# Mutating a nanobody against FliT

The starting design is a 124-residue nanobody modelled against the flagellar protein FliT from Hydrogenothermaceae.

Target: MKLSDILEELERQEEELDENIPLEKLDSFIEFIKSIDVESLEFSSKDELENLSKKIESIINKVVFLKNEIMQKADRLSKNKDATTAYMKSQLNNR

Starting design: QVQLVESGGGLVQAGGSLRLSCAASRRTAIIYAIAWFRQAPGKEREFVAKIRWSDGSTTYGDSVKGRFTISRDKGKNTVYLQMDSLKPEDTAVYYCAALTDYGEGTRPEEYDYWGQGTQVTVSS

Co-folded model of the target and the binder:
């Protein structure tokens, strides 16, 4: 396996990161990163290894941030639904 | 890129069992799912079973539901197809394939990477 092929895939997938990404795509990207067997990679220089390490760290930070944003949005939507339900129940009980 | 190698095919009597393996290697792409398809002579490739890579959820073709079980070895890039209660109509070449573009993954044209296939023959 060439390191350059791994880096190319990482860059391609990084371009698809946004707040609307399906959670499965994001989780699959995380799985891919975890699956990289650095010891088996073919590369031309130690600069390539350093570039890969920096790219992975940058992507992990973006993915963690984005996953947290998606989860917070879902949590806010759930709490708004619960608050509406609780309000309606309280109005019925005060009749 | 994903290299896929199937194993475990062979000849078995009706009512018997076989376990197929699919090993993924030389991986340079995201895998969304690994699936098994089969092709009998003169027929199109038929969806058999799929396992989603991220959460392990499974999907089965109607003709094998309840008889076949797809599973994944956690920590390894190997997928298994346990085939029980085999029938002569299960005779086919079985292929594993990797879904590397996001999609449902039940049609063969969605898969870019395929194994070479392993023959399963079920005698009556």
């Amino acid at each position: 396996m060439k390191l350059s092929d791994i880096l190319e895939e990482l860059e391609r997938q990084e371009e698809e990161l946004d707040e609307n990404i399906p959670l499965e795509k994001l989780d699959s990207f995380i799985e891919f990163i975890k699956s990289i067997d650095v010891e088996s990679l073919e590369f031309s220089s130690k600069d390539e290894l350093e570039n890969l390490s920096k790219k992975i760290e940058s992507i992990i930070n973006k993915v963690v941030f984005l996953k947290n944003e998606i989860m917070q949005k879902a949590d806010r939507l759930s709490k708004n639904k619960d608050a509406t339900t609780a309000y309606m129940k309280s109005q019925l009980n005060n009749r | 890129q994903v290299q896929l190698v199937e194993s475990g095919g062979g000849l078995v009597q009706a009512g018997g069992s076989l376990r197929l393996s699919c090993a993924a290697s030389r991986r340079t792409a995201i895998i969304y799912a690994i699936a098994w398809f089969r092709q009998a002579p003169g027929k199109e490739r038929e969806f058999v079973a799929k396992i989603r890579w991220s959460d392990g959820s499974t999907t089965y073709g109607d003709s094998v539901k309840g008889r076949f079980t797809i599973s994944r070895d956690k920590g390894k890039n190997t997928v298994y197809l346990q085939m029980d209660s085999l029938k002569p109509e299960d005779t086919a070449v079985y292929y594993c394939a990797a879904l590397t573009d996001y999609g449902e993954g039940t049609r063969p044209e969605e898969y870019d990477y395929w194994g070479q296939g392993t023959q399963v023959t079920v005698s009556s």

The binder sits mainly on helical parts of the target. In CDR1, Thr28, Ile30 and Tyr32 supply packing, while Arg27 forms a salt bridge with target Glu31. In CDR2, Trp53 also meets target Glu31, and Arg52 pairs with target Glu24. Tyr102 of CDR3 rests on target Pro22, Glu24 and Lys25.

All structures and effects on binding here are computational predictions, not measurements. Numbering is sequential along each chain. Mutations are always in the binder, and each mutant is built from and compared with the working design, the best so far.

## p.Arg26Asn and p.Tyr102Phe

Q: Arg26 grazes target Met1, and Tyr102 rests on target Pro22, Glu24 and Lys25. Are p.Arg26Asn and p.Tyr102Phe bad news for binding?

A: Yes, very bad news in the prediction, which finds no reliable pose. Losing Tyr102's hydroxyl beside charged target residues may matter, but Arg26's positive charge disappears too.

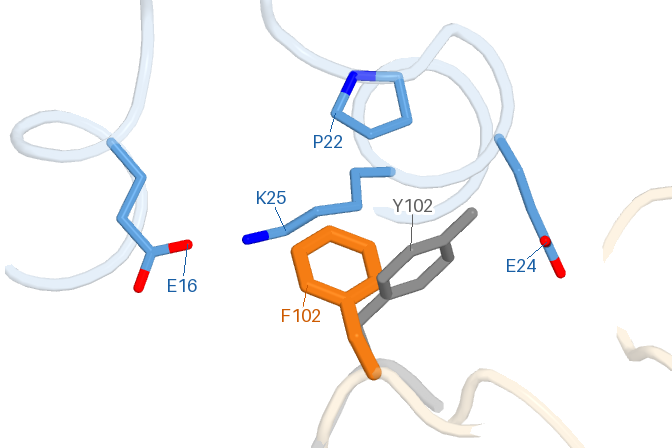
p.Tyr102Phe overlaid on the earlier pose near target Pro22, Glu24 and Lys25, with the old side chain gray, the new orange and target residues blue. Here and below, any dashes link polar atoms that lie close in one sampled model; the text counts only contacts that most of the models share.

## p.Thr28Asn and p.Ile30Thr

Q: Thr28 contacts target Met1, Asp5 and Ile6. Ile30 lies against target Gln13, Ser28, Phe29 and Phe32, its backbone hydrogen-bonding to target Glu9. Do p.Thr28Asn and p.Ile30Thr make a weaker binder?

A: Yes, a far weaker one is predicted, without a dependable placement. Both replacements are more polar, which probably suits these partly hydrophobic patches poorly.

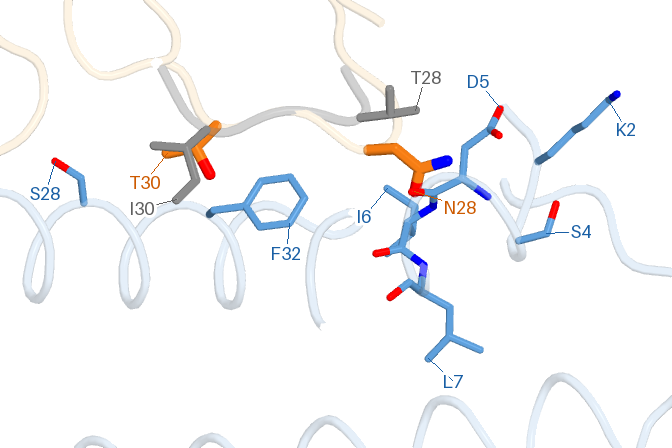
p.Thr28Asn and p.Ile30Thr overlaid on the earlier pose near target Ile6 and Phe32.

## p.Ala29Arg and p.Arg52Glu

Q: Ala29 brushes target Glu9 and Phe32, and Arg52 pairs with target Glu24. Would p.Ala29Arg with p.Arg52Glu make binding worse or better?

A: Much worse, as modelled, and the docking becomes uncertain. Turning a salt bridge into two facing acids is a plausible cause, though Arg29 may contribute.

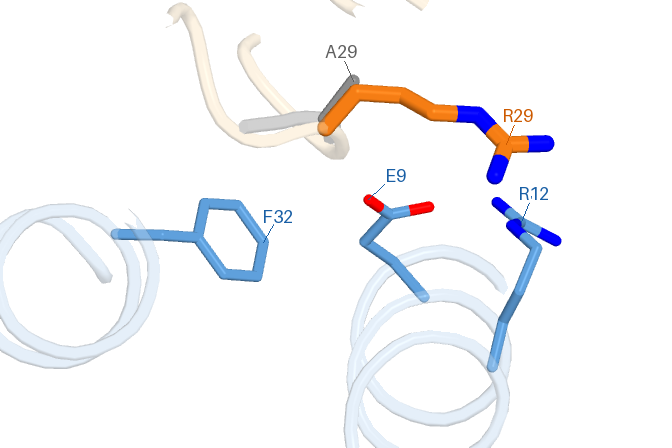
p.Ala29Arg overlaid on the earlier pose near target Glu9, Arg12 and Phe32.

## p.Ile30Tyr and p.Arg52Phe

Q: Ile30 nestles against target Phe29 and Phe32, while Arg52 bridges to target Glu24. Does binding rise after p.Ile30Tyr and p.Arg52Phe?

A: No, predicted binding falls steeply, leaving no trustworthy pose. Tyrosine may crowd the target's rings, and phenylalanine cannot form a salt bridge.

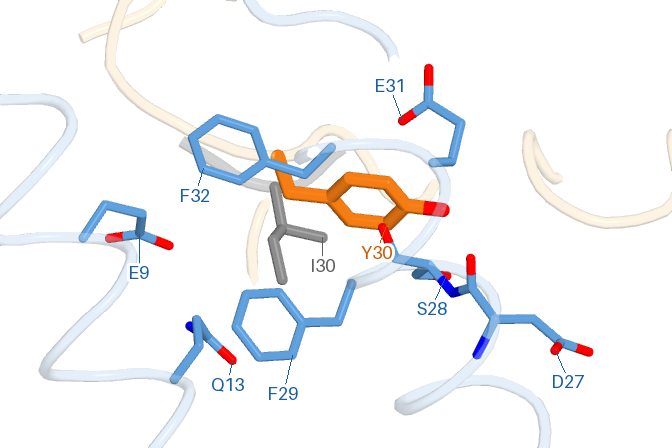
p.Ile30Tyr overlaid on the earlier pose near target Ser28, Phe29 and Phe32.

## p.Arg27Glu and p.Ala29Gly

Q: Arg27 pairs with target Glu31, leans on Phe32 and hydrogen-bonds to Ser35. Ala29 lightly touches target Glu9 and Phe32. Do p.Arg27Glu and p.Ala29Gly spell trouble?

A: Yes, serious trouble for computed binding, with no convincing complex. Binder Glu27 may repel target Glu31, and glycine may loosen the loop.

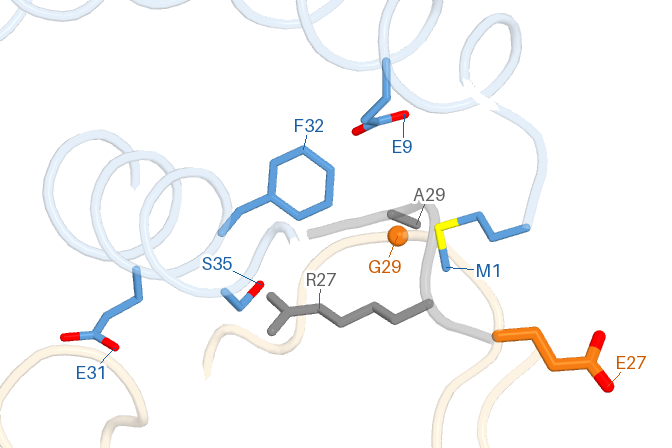
p.Arg27Glu and p.Ala29Gly near target Glu9, Glu31 and Phe32.

## p.Ala29Thr and p.Ile30Val

Q: Ala29 just reaches target Glu9 and Phe32, and Ile30 covers target Gln13, Ser28, Phe29 and Phe32. Do p.Ala29Thr and p.Ile30Val weaken the binder?

A: No, it is predicted to be stronger, and this mutant becomes the working design. Thr29 hydrogen-bonds to target Glu9, and Val30 keeps all of isoleucine's partners, although Arg27 loses its bond to target Ser35. The new hydrogen bond may explain the gain, but neither mutation is tested alone.

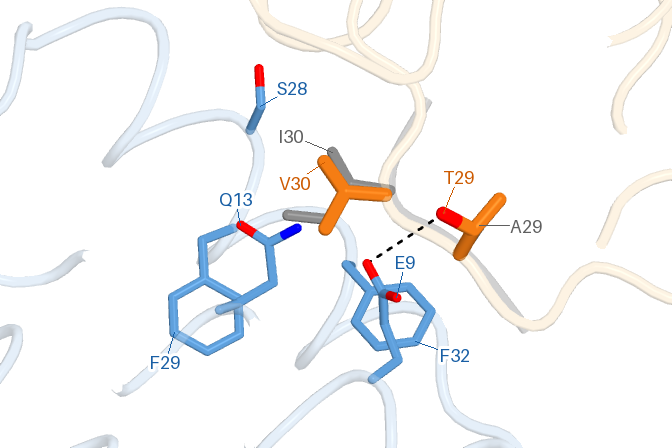
p.Ala29Thr and p.Ile30Val near target Glu9, Phe29 and Phe32.

## p.Thr29Glu and p.Trp53Asn

Q: Thr29 hydrogen-bonds to target Glu9, and Trp53 both bonds to and rests on target Glu31. Would p.Thr29Glu with p.Trp53Asn hurt or help?

A: They hurt predicted binding badly, and no pose is credible. Binder Glu29 would face another acid, while asparagine offers much less surface than tryptophan.

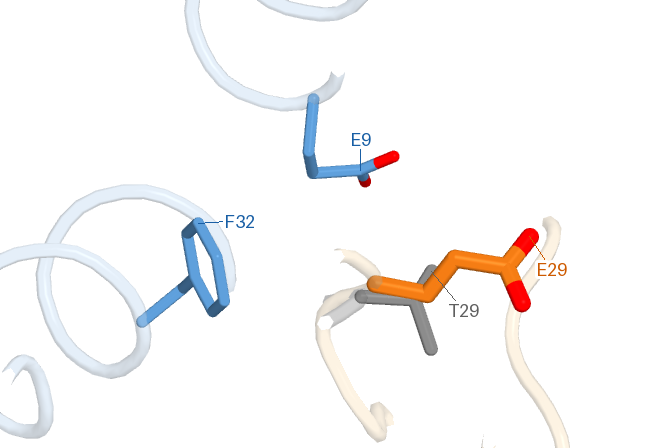
p.Thr29Glu overlaid on the earlier pose near target Glu9 and Phe32.

## p.Arg27Asn and p.Tyr102Phe

Q: Arg27 pairs with target Glu31, and Tyr102 covers target Pro22, Glu24 and Lys25. Does binding rise after p.Arg27Asn and p.Tyr102Phe?

A: No, modelled binding drops sharply, and the placement is unreliable. Phe102 recurs from the first mutant, casting suspicion on the missing hydroxyl without isolating it.

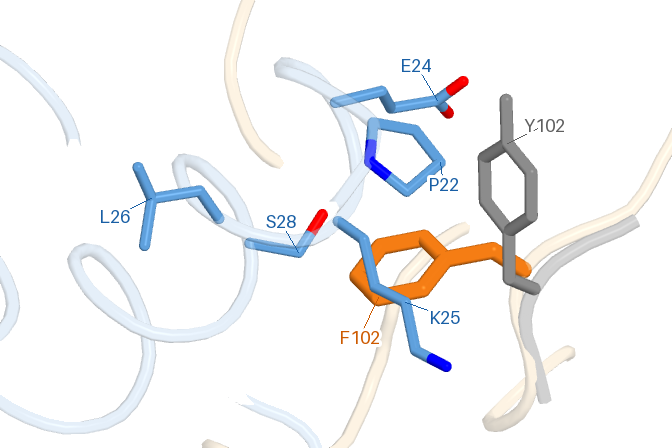
p.Tyr102Phe overlaid on the earlier pose near target Pro22, Glu24 and Lys25.

## p.Arg52Ile and p.Tyr102Lys

Q: Arg52 and Tyr102 both lie against target Glu24, the arginine forming a salt bridge. Are p.Arg52Ile and p.Tyr102Lys bad news?

A: Yes, the predicted loss is large, with no settled pose. Lysine could in principle pair with that glutamate, but it probably cannot replace a ring's packing and may repel target Lys25.

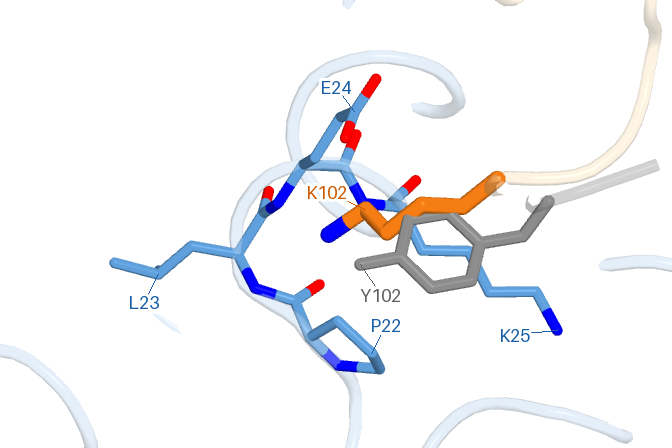
p.Tyr102Lys overlaid on the earlier pose near target Glu24 and Lys25.

## p.Tyr32Met and p.Tyr102Phe

Q: Tyr32 rests on target Lys25 and Ser28, and Tyr102 touches that same lysine. Do p.Tyr32Met and p.Tyr102Phe make a weaker binder?

A: Yes, far weaker by prediction, and its position is unclear. Both hydroxyls and one ring are gone, perhaps a poor match for this polar surface.

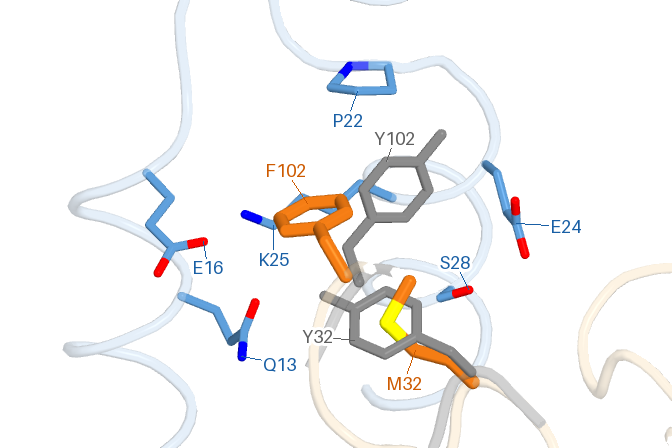
p.Tyr32Met and p.Tyr102Phe overlaid on the earlier pose near target Lys25 and Ser28.

## p.Tyr32Phe and p.Ser54Gln

Q: Tyr32 contacts target Lys25 and Ser28, and Ser54 sits against target Asp27. Would p.Tyr32Phe with p.Ser54Gln be worse or better?

A: Much worse for computed binding, without a believable pose. A ring alone may not suffice at position 32, or glutamine may be too long for position 54.

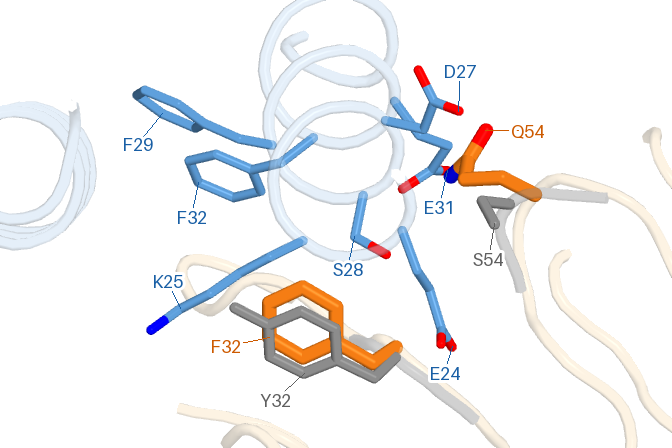
p.Tyr32Phe and p.Ser54Gln overlaid on the earlier pose near target Lys25, Asp27 and Ser28.

## p.Tyr32Phe and p.Arg52Phe

Q: Tyr32 lies on target Lys25 and Ser28, and Arg52 pairs with target Glu24. Does binding rise after p.Tyr32Phe and p.Arg52Phe?

A: No, predicted binding plunges, and the docking is doubtful. Stripping a hydroxyl and a charge probably leaves this polar stretch short of partners.

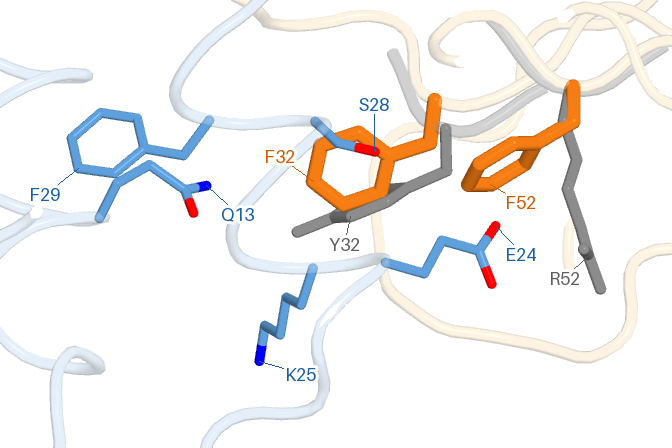
p.Tyr32Phe and p.Arg52Phe overlaid on the earlier pose near target Glu24, Lys25 and Ser28.

## p.Arg26Gly and p.Tyr32Glu

Q: Arg26 skims target Met1, while Tyr32 leans on target Lys25 and Ser28. Do p.Arg26Gly and p.Tyr32Glu spell trouble?

A: Yes, modelled binding suffers greatly, with no reliable arrangement. Any attraction between glutamate and target Lys25 seems unable to offset the lost ring, the lost arginine, or both.

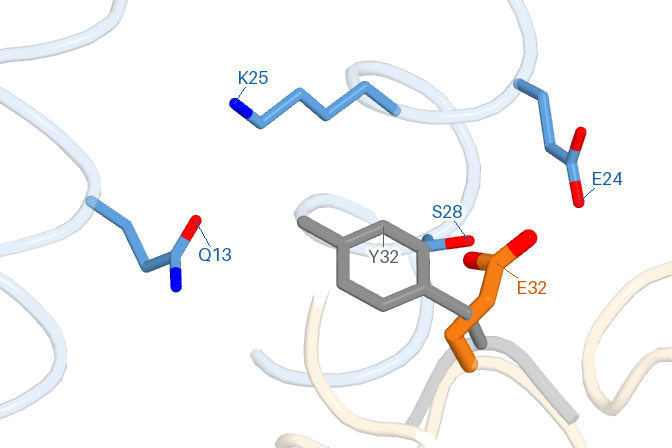
p.Tyr32Glu overlaid on the earlier pose near target Glu24, Lys25 and Ser28.

## p.Arg27Leu and p.Ser54Ala

Q: Arg27 forms a salt bridge with target Glu31, and Ser54 touches target Asp27. Do p.Arg27Leu and p.Ser54Ala weaken the binder?

A: No, they strengthen predicted binding, giving a new working design. Leu27 brushes target Met1, Ile6 and Phe32, and Ala54 still meets target Asp27. Tyr102 gains a hydrogen bond to target Glu24, although binder Asp55 now sits near that like charge and Trp53 stops packing against target Glu31. The salt bridge appears dispensable, but these mixed changes offer no single explanation for the gain.

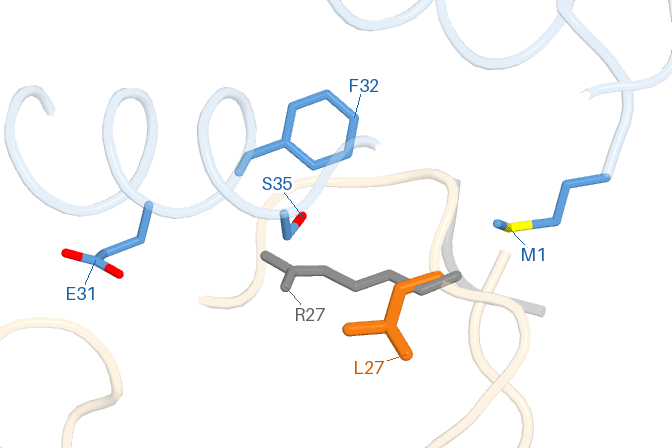
p.Arg27Leu near target Met1, Glu31 and Phe32.

## p.Thr29Tyr and p.Tyr102Asp

Q: Thr29 hydrogen-bonds to target Glu9. Tyr102 bonds to target Glu24 and covers Pro22 and Lys25. Would p.Thr29Tyr with p.Tyr102Asp hurt or help?

A: They hurt severely in the prediction, which yields no dependable pose. Aspartate removes the ring and puts an acid beside target Glu24, making it the likelier cause.

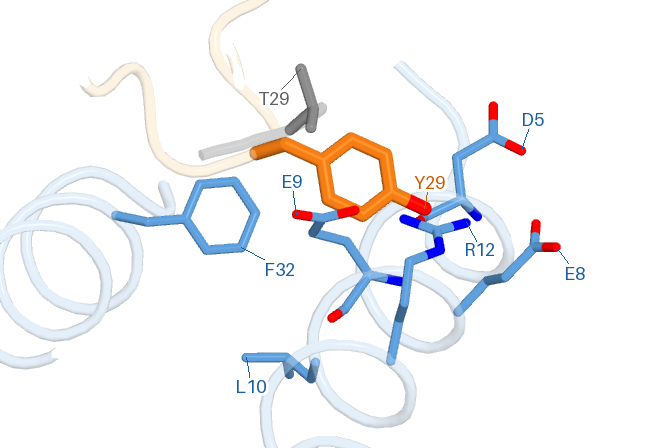
p.Thr29Tyr overlaid on the earlier pose near target Glu9, Arg12 and Phe32.

## p.Leu27Met and p.Thr29Tyr

Q: Leu27 grazes target Met1, Ile6 and Phe32, and Thr29 bonds to target Glu9. Does binding rise after p.Leu27Met and p.Thr29Tyr?

A: No, predicted binding stays about flat, so the working design stands. Met27 keeps the same light contacts, and Tyr29 packs against target Glu9, perhaps compensating for the lost hydrogen bond. This tolerance points further toward Asp102 as the previous mutant's problem.

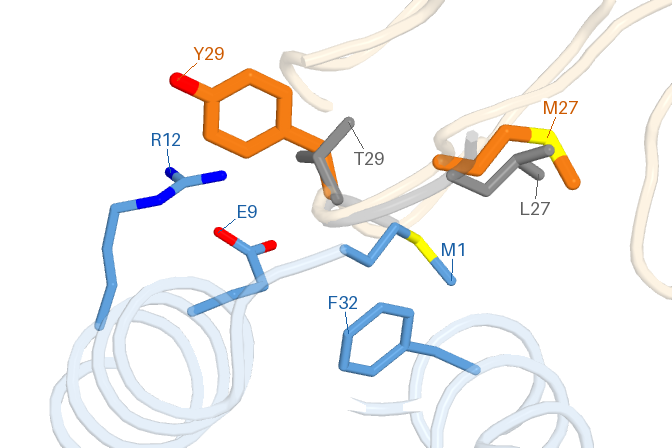
p.Leu27Met and p.Thr29Tyr near target Met1, Glu9 and Phe32.

## p.Tyr32Glu and p.Ala54Asn

Q: Tyr32 rests on target Lys25 and Ser28, and Ala54 on target Asp27. Are p.Tyr32Glu and p.Ala54Asn bad news?

A: Yes, computed binding is far poorer, with no convincing placement. Lost aromatic packing may again be responsible, or asparagine may crowd a spot that accommodates serine and alanine.

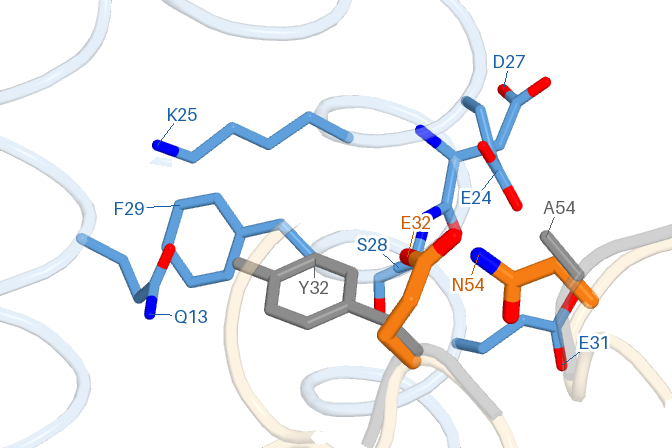
p.Tyr32Glu and p.Ala54Asn overlaid on the earlier pose near target Lys25, Asp27 and Ser28.

## p.Leu27Phe and p.Thr28Ser

Q: Leu27 lightly touches target Met1, Ile6 and Phe32, and Thr28 sits against target Met1, Asp5 and Ile6. Do p.Leu27Phe and p.Thr28Ser make a weaker binder?

A: Yes, a weaker one is predicted. Phe27 adds only a faint contact with target Ser35, and Ser28 retains only target Met1. Binder Arg52 gains packing on target Glu24 and binder Asp55 is no longer close to that acid, but losing threonine's methyl group may outweigh both.

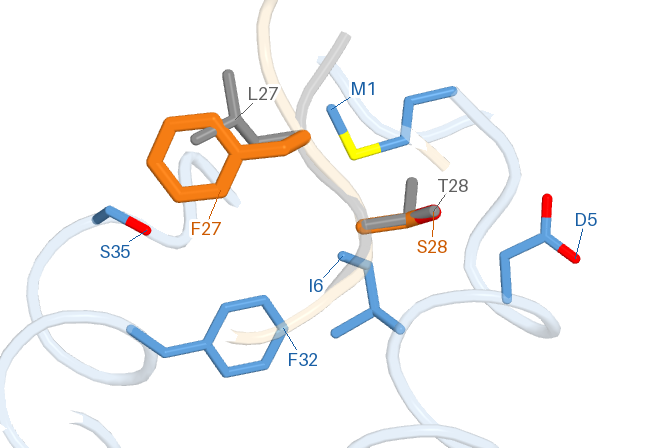
p.Leu27Phe and p.Thr28Ser near target Met1, Asp5, Ile6 and Phe32.

## The resulting design

The best design carries p.Arg27Leu, p.Ala29Thr, p.Ile30Val and p.Ser54Ala. It is predicted to bind better than the starting design, with a confidently modelled interface.

Final design: QVQLVESGGGLVQAGGSLRLSCAASRLTTVIYAIAWFRQAPGKEREFVAKIRWADGSTTYGDSVKGRFTISRDKGKNTVYLQMDSLKPEDTAVYYCAALTDYGEGTRPEEYDYWGQGTQVTVSS

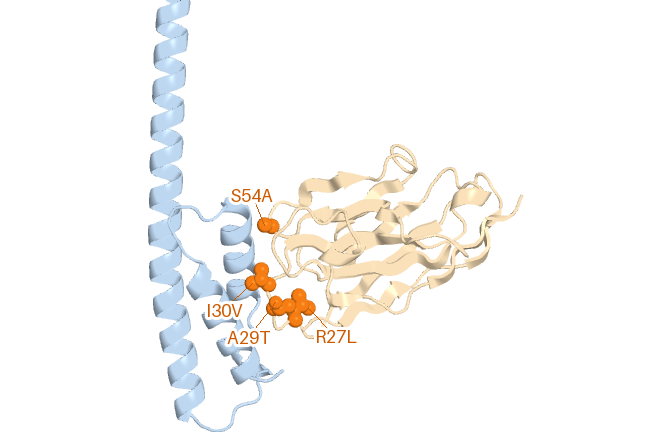
The final complex, with the target pale blue, the binder pale orange and side chains that differ from the start as orange spheres.

## What FliT wants from a binder

Because the mutations come in pairs, single-position preferences are inferences. In CDR1, the predictions favor threonine at 28 against target Met1, Asp5 and Ile6, and a compact hydrophobic residue at 30 against target Phe29 and Phe32. Position 29 accepts threonine or tyrosine beside target Glu9, and leucine or methionine suits 27.

Around target Glu24 and Lys25, they favor keeping Tyr32, Arg52 and Tyr102, which supply rings, hydroxyls and a positive charge. Position 54, against target Asp27, seems best kept small.

They disfavor new acids at 27, 29, 32, 52 or 102, polar or bulky residues at 30, and even phenylalanine in place of either tyrosine.